Biochemist: Our target is a DUF7668 domain-containing protein from Alphaproteobacteria: MTEVPVLKDADASHPVPTIWRSSLTHLVEMVAGMLPSEEPGPFAMDDLIRWRSNISRYGASIGGVPDESWETSVVQWMDGYWDVLVDLFSADGQRTDLVMSVQIFESESGYEFKVDSIHVP

The starting binder is a nanobody, numbered sequentially along its chain: QVQLQESGGGLVQAGGSLRLSCAASGRTDSIEIVAWFRQTPGKEREFVAAIRWKSGTTLYADSVKGRLTISRGNAKNTVSLQMNVLKPDDTAVYYCAAIDSSDSRVGFYWGQGTQVTVSS

Predicted structure:
Amino acid sequence: MTEVPVLKDADASHPVPTIWRSSLTHLVEMVAGMLPSEEPGPFAMDDLIRWRSNISRYGASIGGVPDESWETSVVQWMDGYWDVLVDLFSADGQRTDLVMSVQIFESESGYEFKVDSIHVP
Amino acid sequence: QVQLQESGGGLVQAGGSLRLSCAASGRTDSIEIVAWFRQTPGKEREFVAAIRWKSGTTLYADSVKGRLTISRGNAKNTVSLQMNVLKPDDTAVYYCAAIDSSDSRVGFYWGQGTQVTVSS
């Protein structure tokens, strides 16, 4: 098993660290409405509307995050947080031009994840 | 699958009022948010207002705050948009849209739209 480390390198993008991948997959599934919701999710209504509008304009259904996504998804250190771009796949498993942008911050308990956008870069 | 049907559009003079309705049918038990968008020819659809299906929490675009009110309708599985103090700039096709918490295949489920025309 090859572990991808967390790096603070502002000059280049890198593969997404292994330790973040399950959390990022879960975030994609929540935003895409793939998980049963027993409560309103962690996302503000205006964020959901904006992200779903972008998906609708693009014209694809979003699925999960297959292992293939990590071959092309990237992260870059932004002098205080990481900016992660997760490549999104359609519900039927096809690569799309959409990404989920996530900001990741260090905290006392580990890492905090903030979904910034879903868009075509 | 959720199906949406708008009604209540029409012609009204500036300063007047209209009440739009959106009826949801089909698989309505997992609707999370219902929203109204509007579109004029040659422009992209513009967000107007949204309501969370269960809690009733609302959100409005800045351009319509204080004039438009979104609420759950009196009839089962309906949402209303009360439109007051209408301006010619409010002329558009108004679309009802739904976010389903268990299915993101299309981003939104869309209605067919209802025309609102505000004459000066």

Where does it sit?

Structural biologist: Against a helical stretch and neighbouring loops. CDR1 and CDR2 gather around target M45, while CDR3 reaches target R52 and the backbone near A32, G33 and S61. All structures and outcomes here are computed, and none has been confirmed experimentally.

Biochemist: The backbone of binder G107, in CDR3, hydrogen-bonds to target R52. Which binds more strongly, G107Y or the starting design?

Structural biologist: The starting design, by prediction. The candidate has no reliable pose, but a bulky ring may not fit where glycine brings the backbone close.

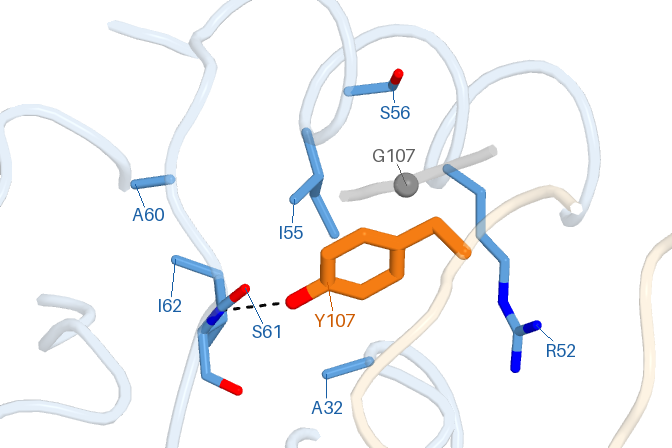
G107Y near target A32, R52 and S56, with the old side chain gray, the new one orange and target residues blue. Dashes in these pictures mark polar contacts in a single prediction; the discussion ignores those that don't recur across predictions.

Biochemist: Binder L59 rests on target M45 and D46, D103 bonds to target G33's backbone, and S104 to that of target A32 and I62. Should L59F/D103Q/S104V keep, gain or lose binding?

Structural biologist: It is expected to lose a great deal, and its placement is uncertain. Removing the serine's hydrogen-bonding hydroxyl could contribute, though the swaps cannot be separated.

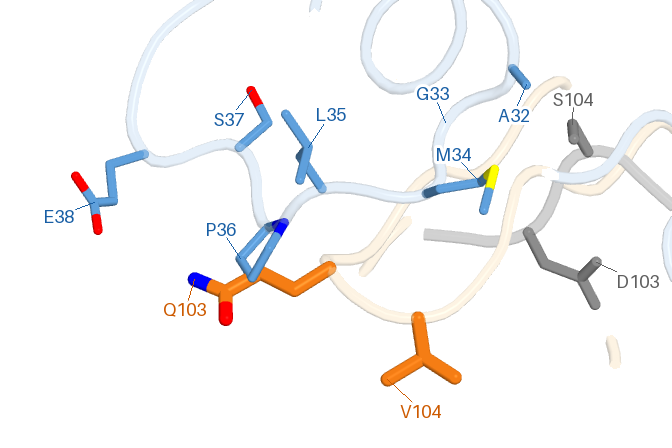
S104V and D103Q laid onto the earlier pose, beside target A32 through E38.

Biochemist: If we make S104Y alone, replacing that partner of target A32 and I62, do we lose affinity?

Structural biologist: Yes, predicted affinity falls, and no convincing pose emerges. Tyrosine retains a hydroxyl, but probably holds it too far out for the same bonds.

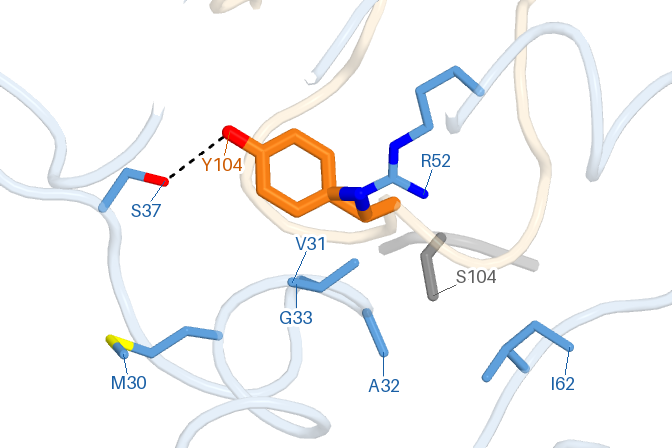
S104Y near target A32, G33 and I62.

Biochemist: Binder V106, in CDR3, only grazes target S56 and S61. Is binding better or worse after V106G?

Structural biologist: Better, as modelled, so this becomes the current lead. Binder G106 and R105 gain backbone bonds to target A32, and S104 bonds to target R52, although some contacts go, including binder W110's bond to target S56. Glycine's small size and flexibility probably let the loop settle against the target's backbone.

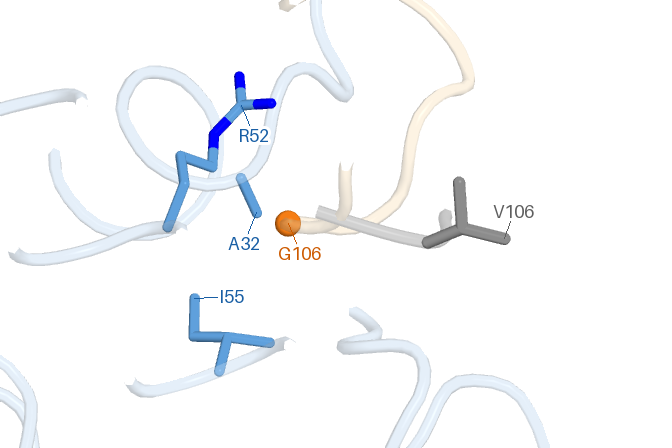
V106G near target A32, R52 and I55, with the old binder laid onto the new pose.

Biochemist: The binder's own R52, in CDR2, bonds to target F43's backbone and, like L59, lies against target M45. Binder R105 contacts target A32, M34, S61 and I62. What happens with R52G/L59F/R105V?

Structural biologist: Predicted binding drops sharply, with no dependable pose. Stripping CDR2 of its arginine is one plausible cause. L59F recurs here, but again in company.

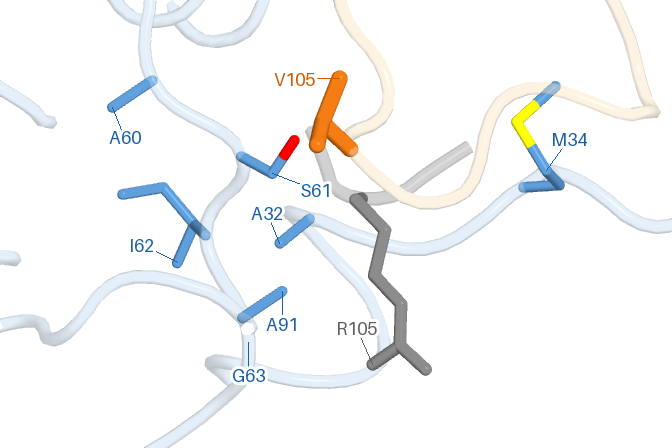
R105V near target M34, S61 and I62.

Biochemist: Binder G106 has that backbone bond to target A32. How does G106S rank against the current lead?

Structural biologist: The current lead is predicted to bind far more strongly, and the candidate cannot be placed confidently. Since glycine beats both valine and serine, this spot may tolerate no side chain, or need a bend that glycine adopts easily.

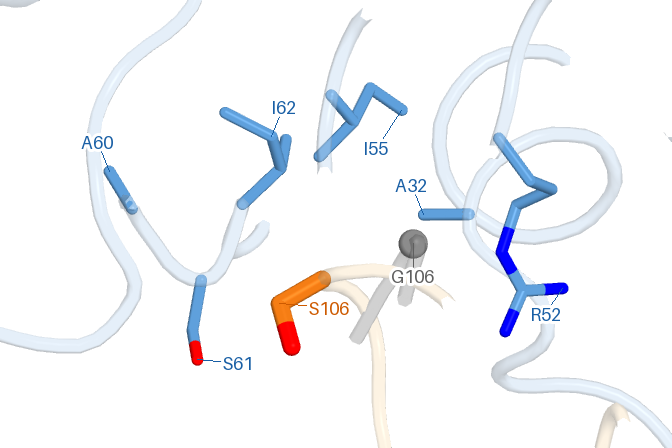
G106S near target A32, R52 and I62.

Biochemist: Binder D100, in CDR3, just brushes target G33 and R52. Is D100S expected to keep, gain or lose binding?

Structural biologist: It is expected to gain, and joins V106G in the current lead. Serine brushes the same residues, so the contacts don't explain it. Shedding a charge that forms no steady salt bridge with the target might help.

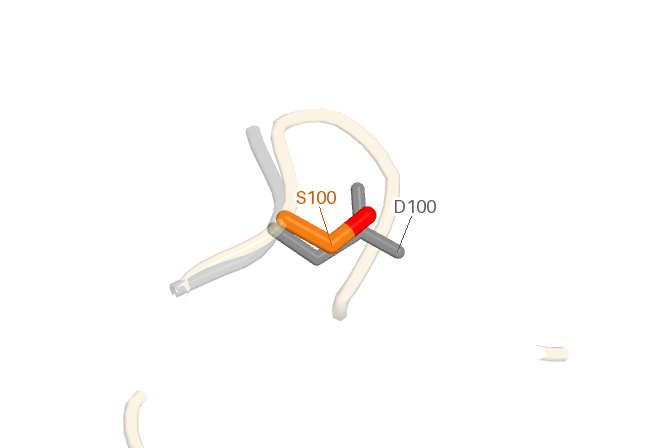
D100S, with no target residue close enough to be drawn.

Biochemist: Binder K54, in CDR2, leans on target E39. In CDR3, S102 skims target G33, and R105 contacts target S61 and I62. Does K54R/S102T/R105Y cost affinity?

Structural biologist: Yes, computed affinity falls. Binder R54 hardly reaches target E39, T102 still skims G33, and Y105 makes a backbone bond to target S61. Binder E32 gains a salt bridge with target R52, but D103 and G107 lose their backbone bonds, suggesting an unfavorable shift of CDR3.

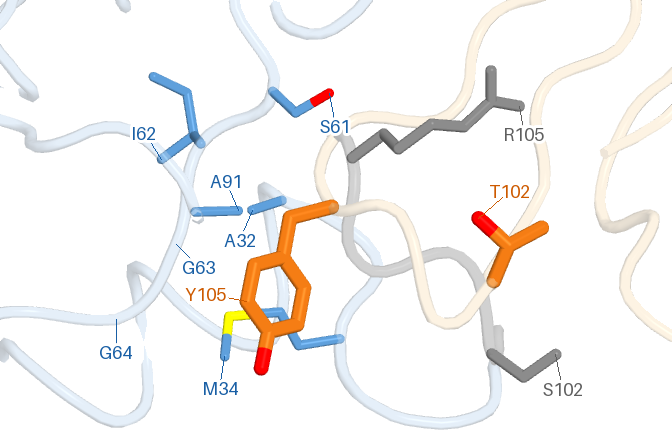
R105Y and S102T, with target M34, S61, I62 and A91.

Biochemist: In CDR3, I99 sits against target L48 and R52, S101 meets target S37, and D103 bonds to target G33. Better or worse after I99R/S101R/D103Q?

Structural biologist: Much worse, the prediction says, with no trustworthy pose. Two long, positive side chains near target R52 could bring both crowding and repulsion.

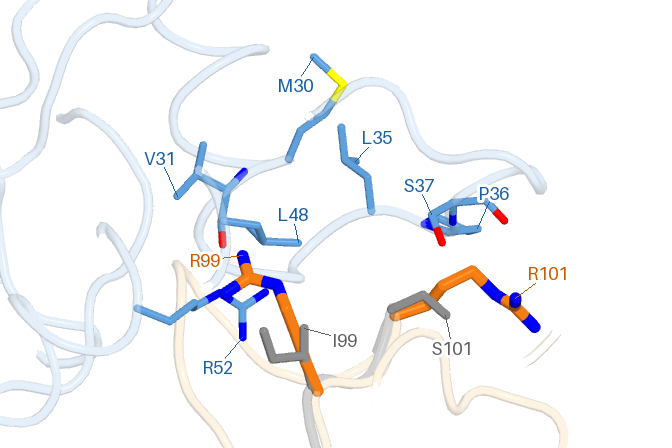
I99R and S101R laid onto the earlier pose, near target S37, L48 and R52.

Biochemist: Binder T57, in CDR2, rests on target M45, while K54 still meets target E39, and R105 target S61 and I62. What happens to binding with K54R/T57S/R105Y?

Structural biologist: It is predicted to rise, and all three swaps enter the current lead. Binder R54 lies against target E39, Y105 against target A91, and S57 only grazes target M45. An aromatic ring plausibly suits alanine's nonpolar surface. Yet K54R/R105Y loses alongside S102T, so context matters and no single swap earns the credit.

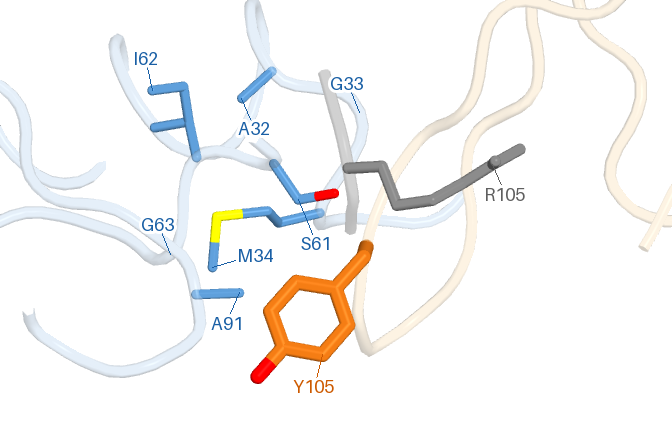
R105Y near target M34, I62 and A91.

Biochemist: Binder W53, in CDR2, makes only glancing contact with target E39. Which is stronger, W53F or the current lead?

Structural biologist: The current lead, as computed. F53 has no lasting target contact, and binder I99 comes off target I49. The larger tryptophan may support the binding loops' shape.

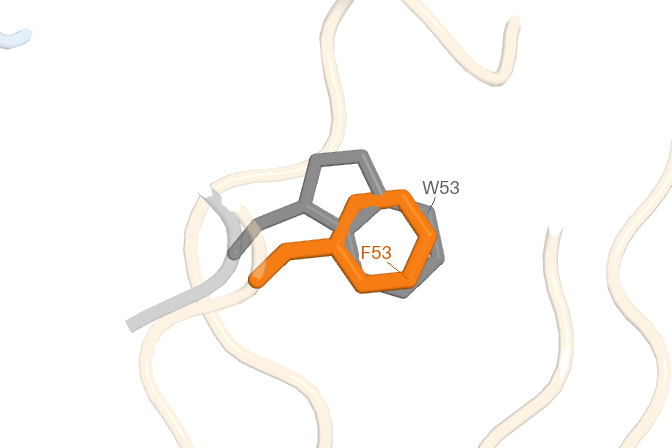
W53F, with no target residue near enough to show.

Biochemist: Binder D29, in CDR1, has no stable contact, S101 now touches target G33, and S102 bonds backbone to backbone with target G33 and L35. Should D29E/S101T/S102T keep, gain or lose binding?

Structural biologist: A loss is expected. Binder T101 moves to target P36, and T102 keeps only the G33 bond. New bonds from binder E32 to target S37 apparently don't compensate. Branched threonines may fit this close approach poorly.

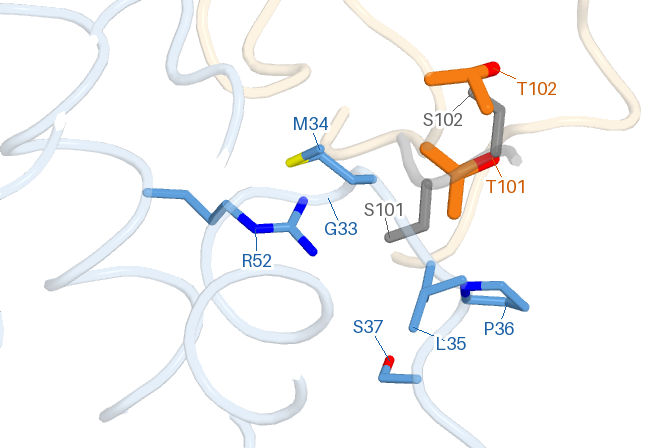
S101T and S102T near target G33, L35 and P36.

Biochemist: If we make only S101T, at that contact with target G33, do we lose affinity?

Structural biologist: Yes, modelled affinity falls steeply, more than with the triple swap. T101 again meets target P36. Binder R52 gains a salt bridge to target E39, but R54 leaves E39, and G107 loses its bond to target R52. One extra methyl seems enough to displace the loop.

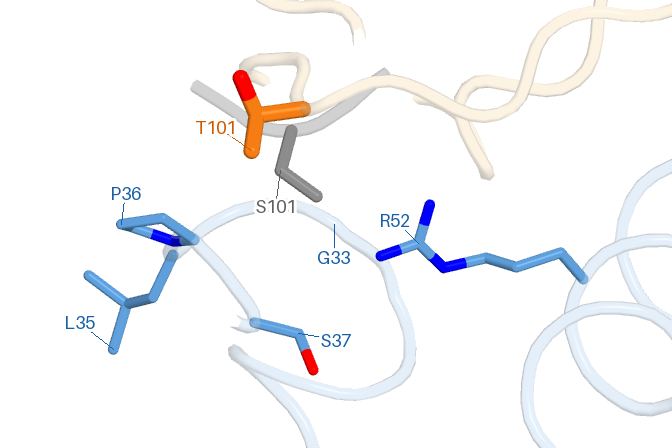
S101T near target G33, P36 and R52.

Biochemist: And replacing the same serine beside target G33 with lysine, S101K: better or worse?

Structural biologist: Far worse, by prediction. K101 only brushes target G33 and L35, though binder G106 gains a backbone bond to target R52. Together with threonine, this suggests there is little room here.

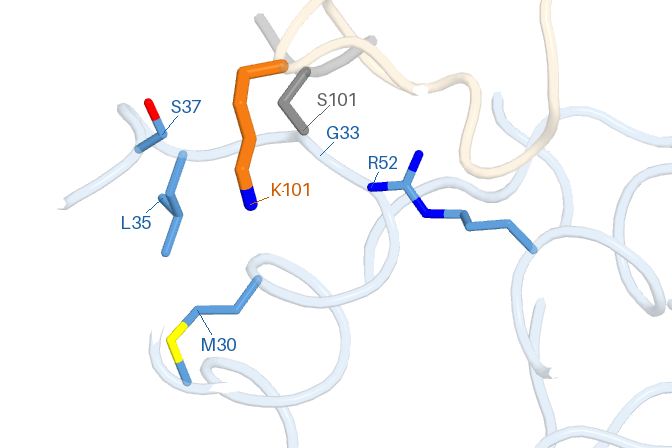
S101K near target G33, L35 and R52.

Biochemist: Binder S102 holds those backbone bonds to target G33 and L35. What does S102R do to binding?

Structural biologist: Predicted binding goes down. R102 loses both bonds and merely skims target G33 and M34, while binder I99 and F108 lose contact with target I49 and S53, respectively. The long side chain probably keeps the backbones apart.

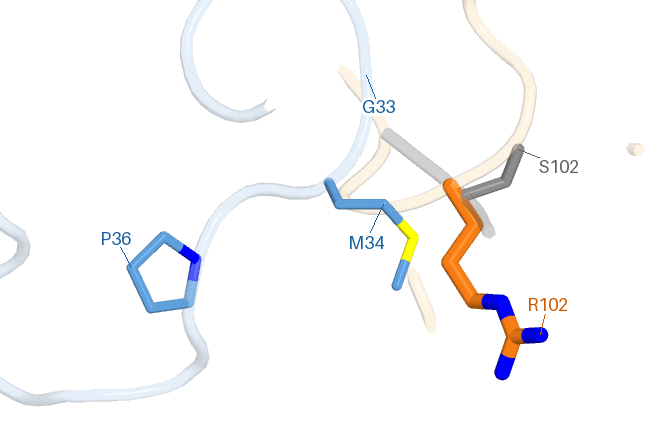
S102R near target G33, M34 and P36.

Biochemist: Which design comes out best overall?

Structural biologist: The one carrying K54R/T57S/D100S/R105Y/V106G. It is predicted to bind far better than the start, with moderate confidence in its interface: QVQLQESGGGLVQAGGSLRLSCAASGRTDSIEIVAWFRQTPGKEREFVAAIRWRSGSTLYADSVKGRLTISRGNAKNTVSLQMNVLKPDDTAVYYCAAISSSDSYGGFYWGQGTQVTVSS

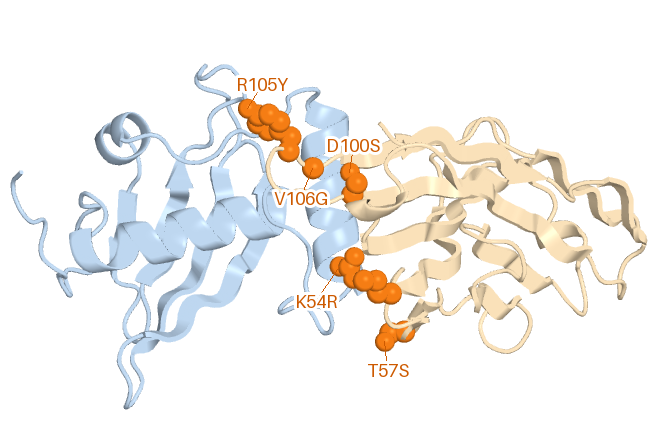
The final complex, target pale blue and binder pale orange, with side chains that differ from the start as orange spheres.

Biochemist: So what does this target want from a binder?

Structural biologist: The predictions favor a CDR3 whose backbone can approach target A32, G33, L35 and R52, with serines at binder positions 100 to 102 and glycines at 106 and 107. Hydrophobic binder residues cover the helical face: I33 and L59 around target M45, I99 on target I49 and R52, and F108 along target R52, S53 and S56. Binder R52, R54 and S55 offer positive or polar groups to target E39, and Y105 meets target A91, though R54, S57 and Y105 are supported only as a set. The predictions also favor keeping binder W53 and S104, and avoiding added bulk at 101, 102, 106 and 107.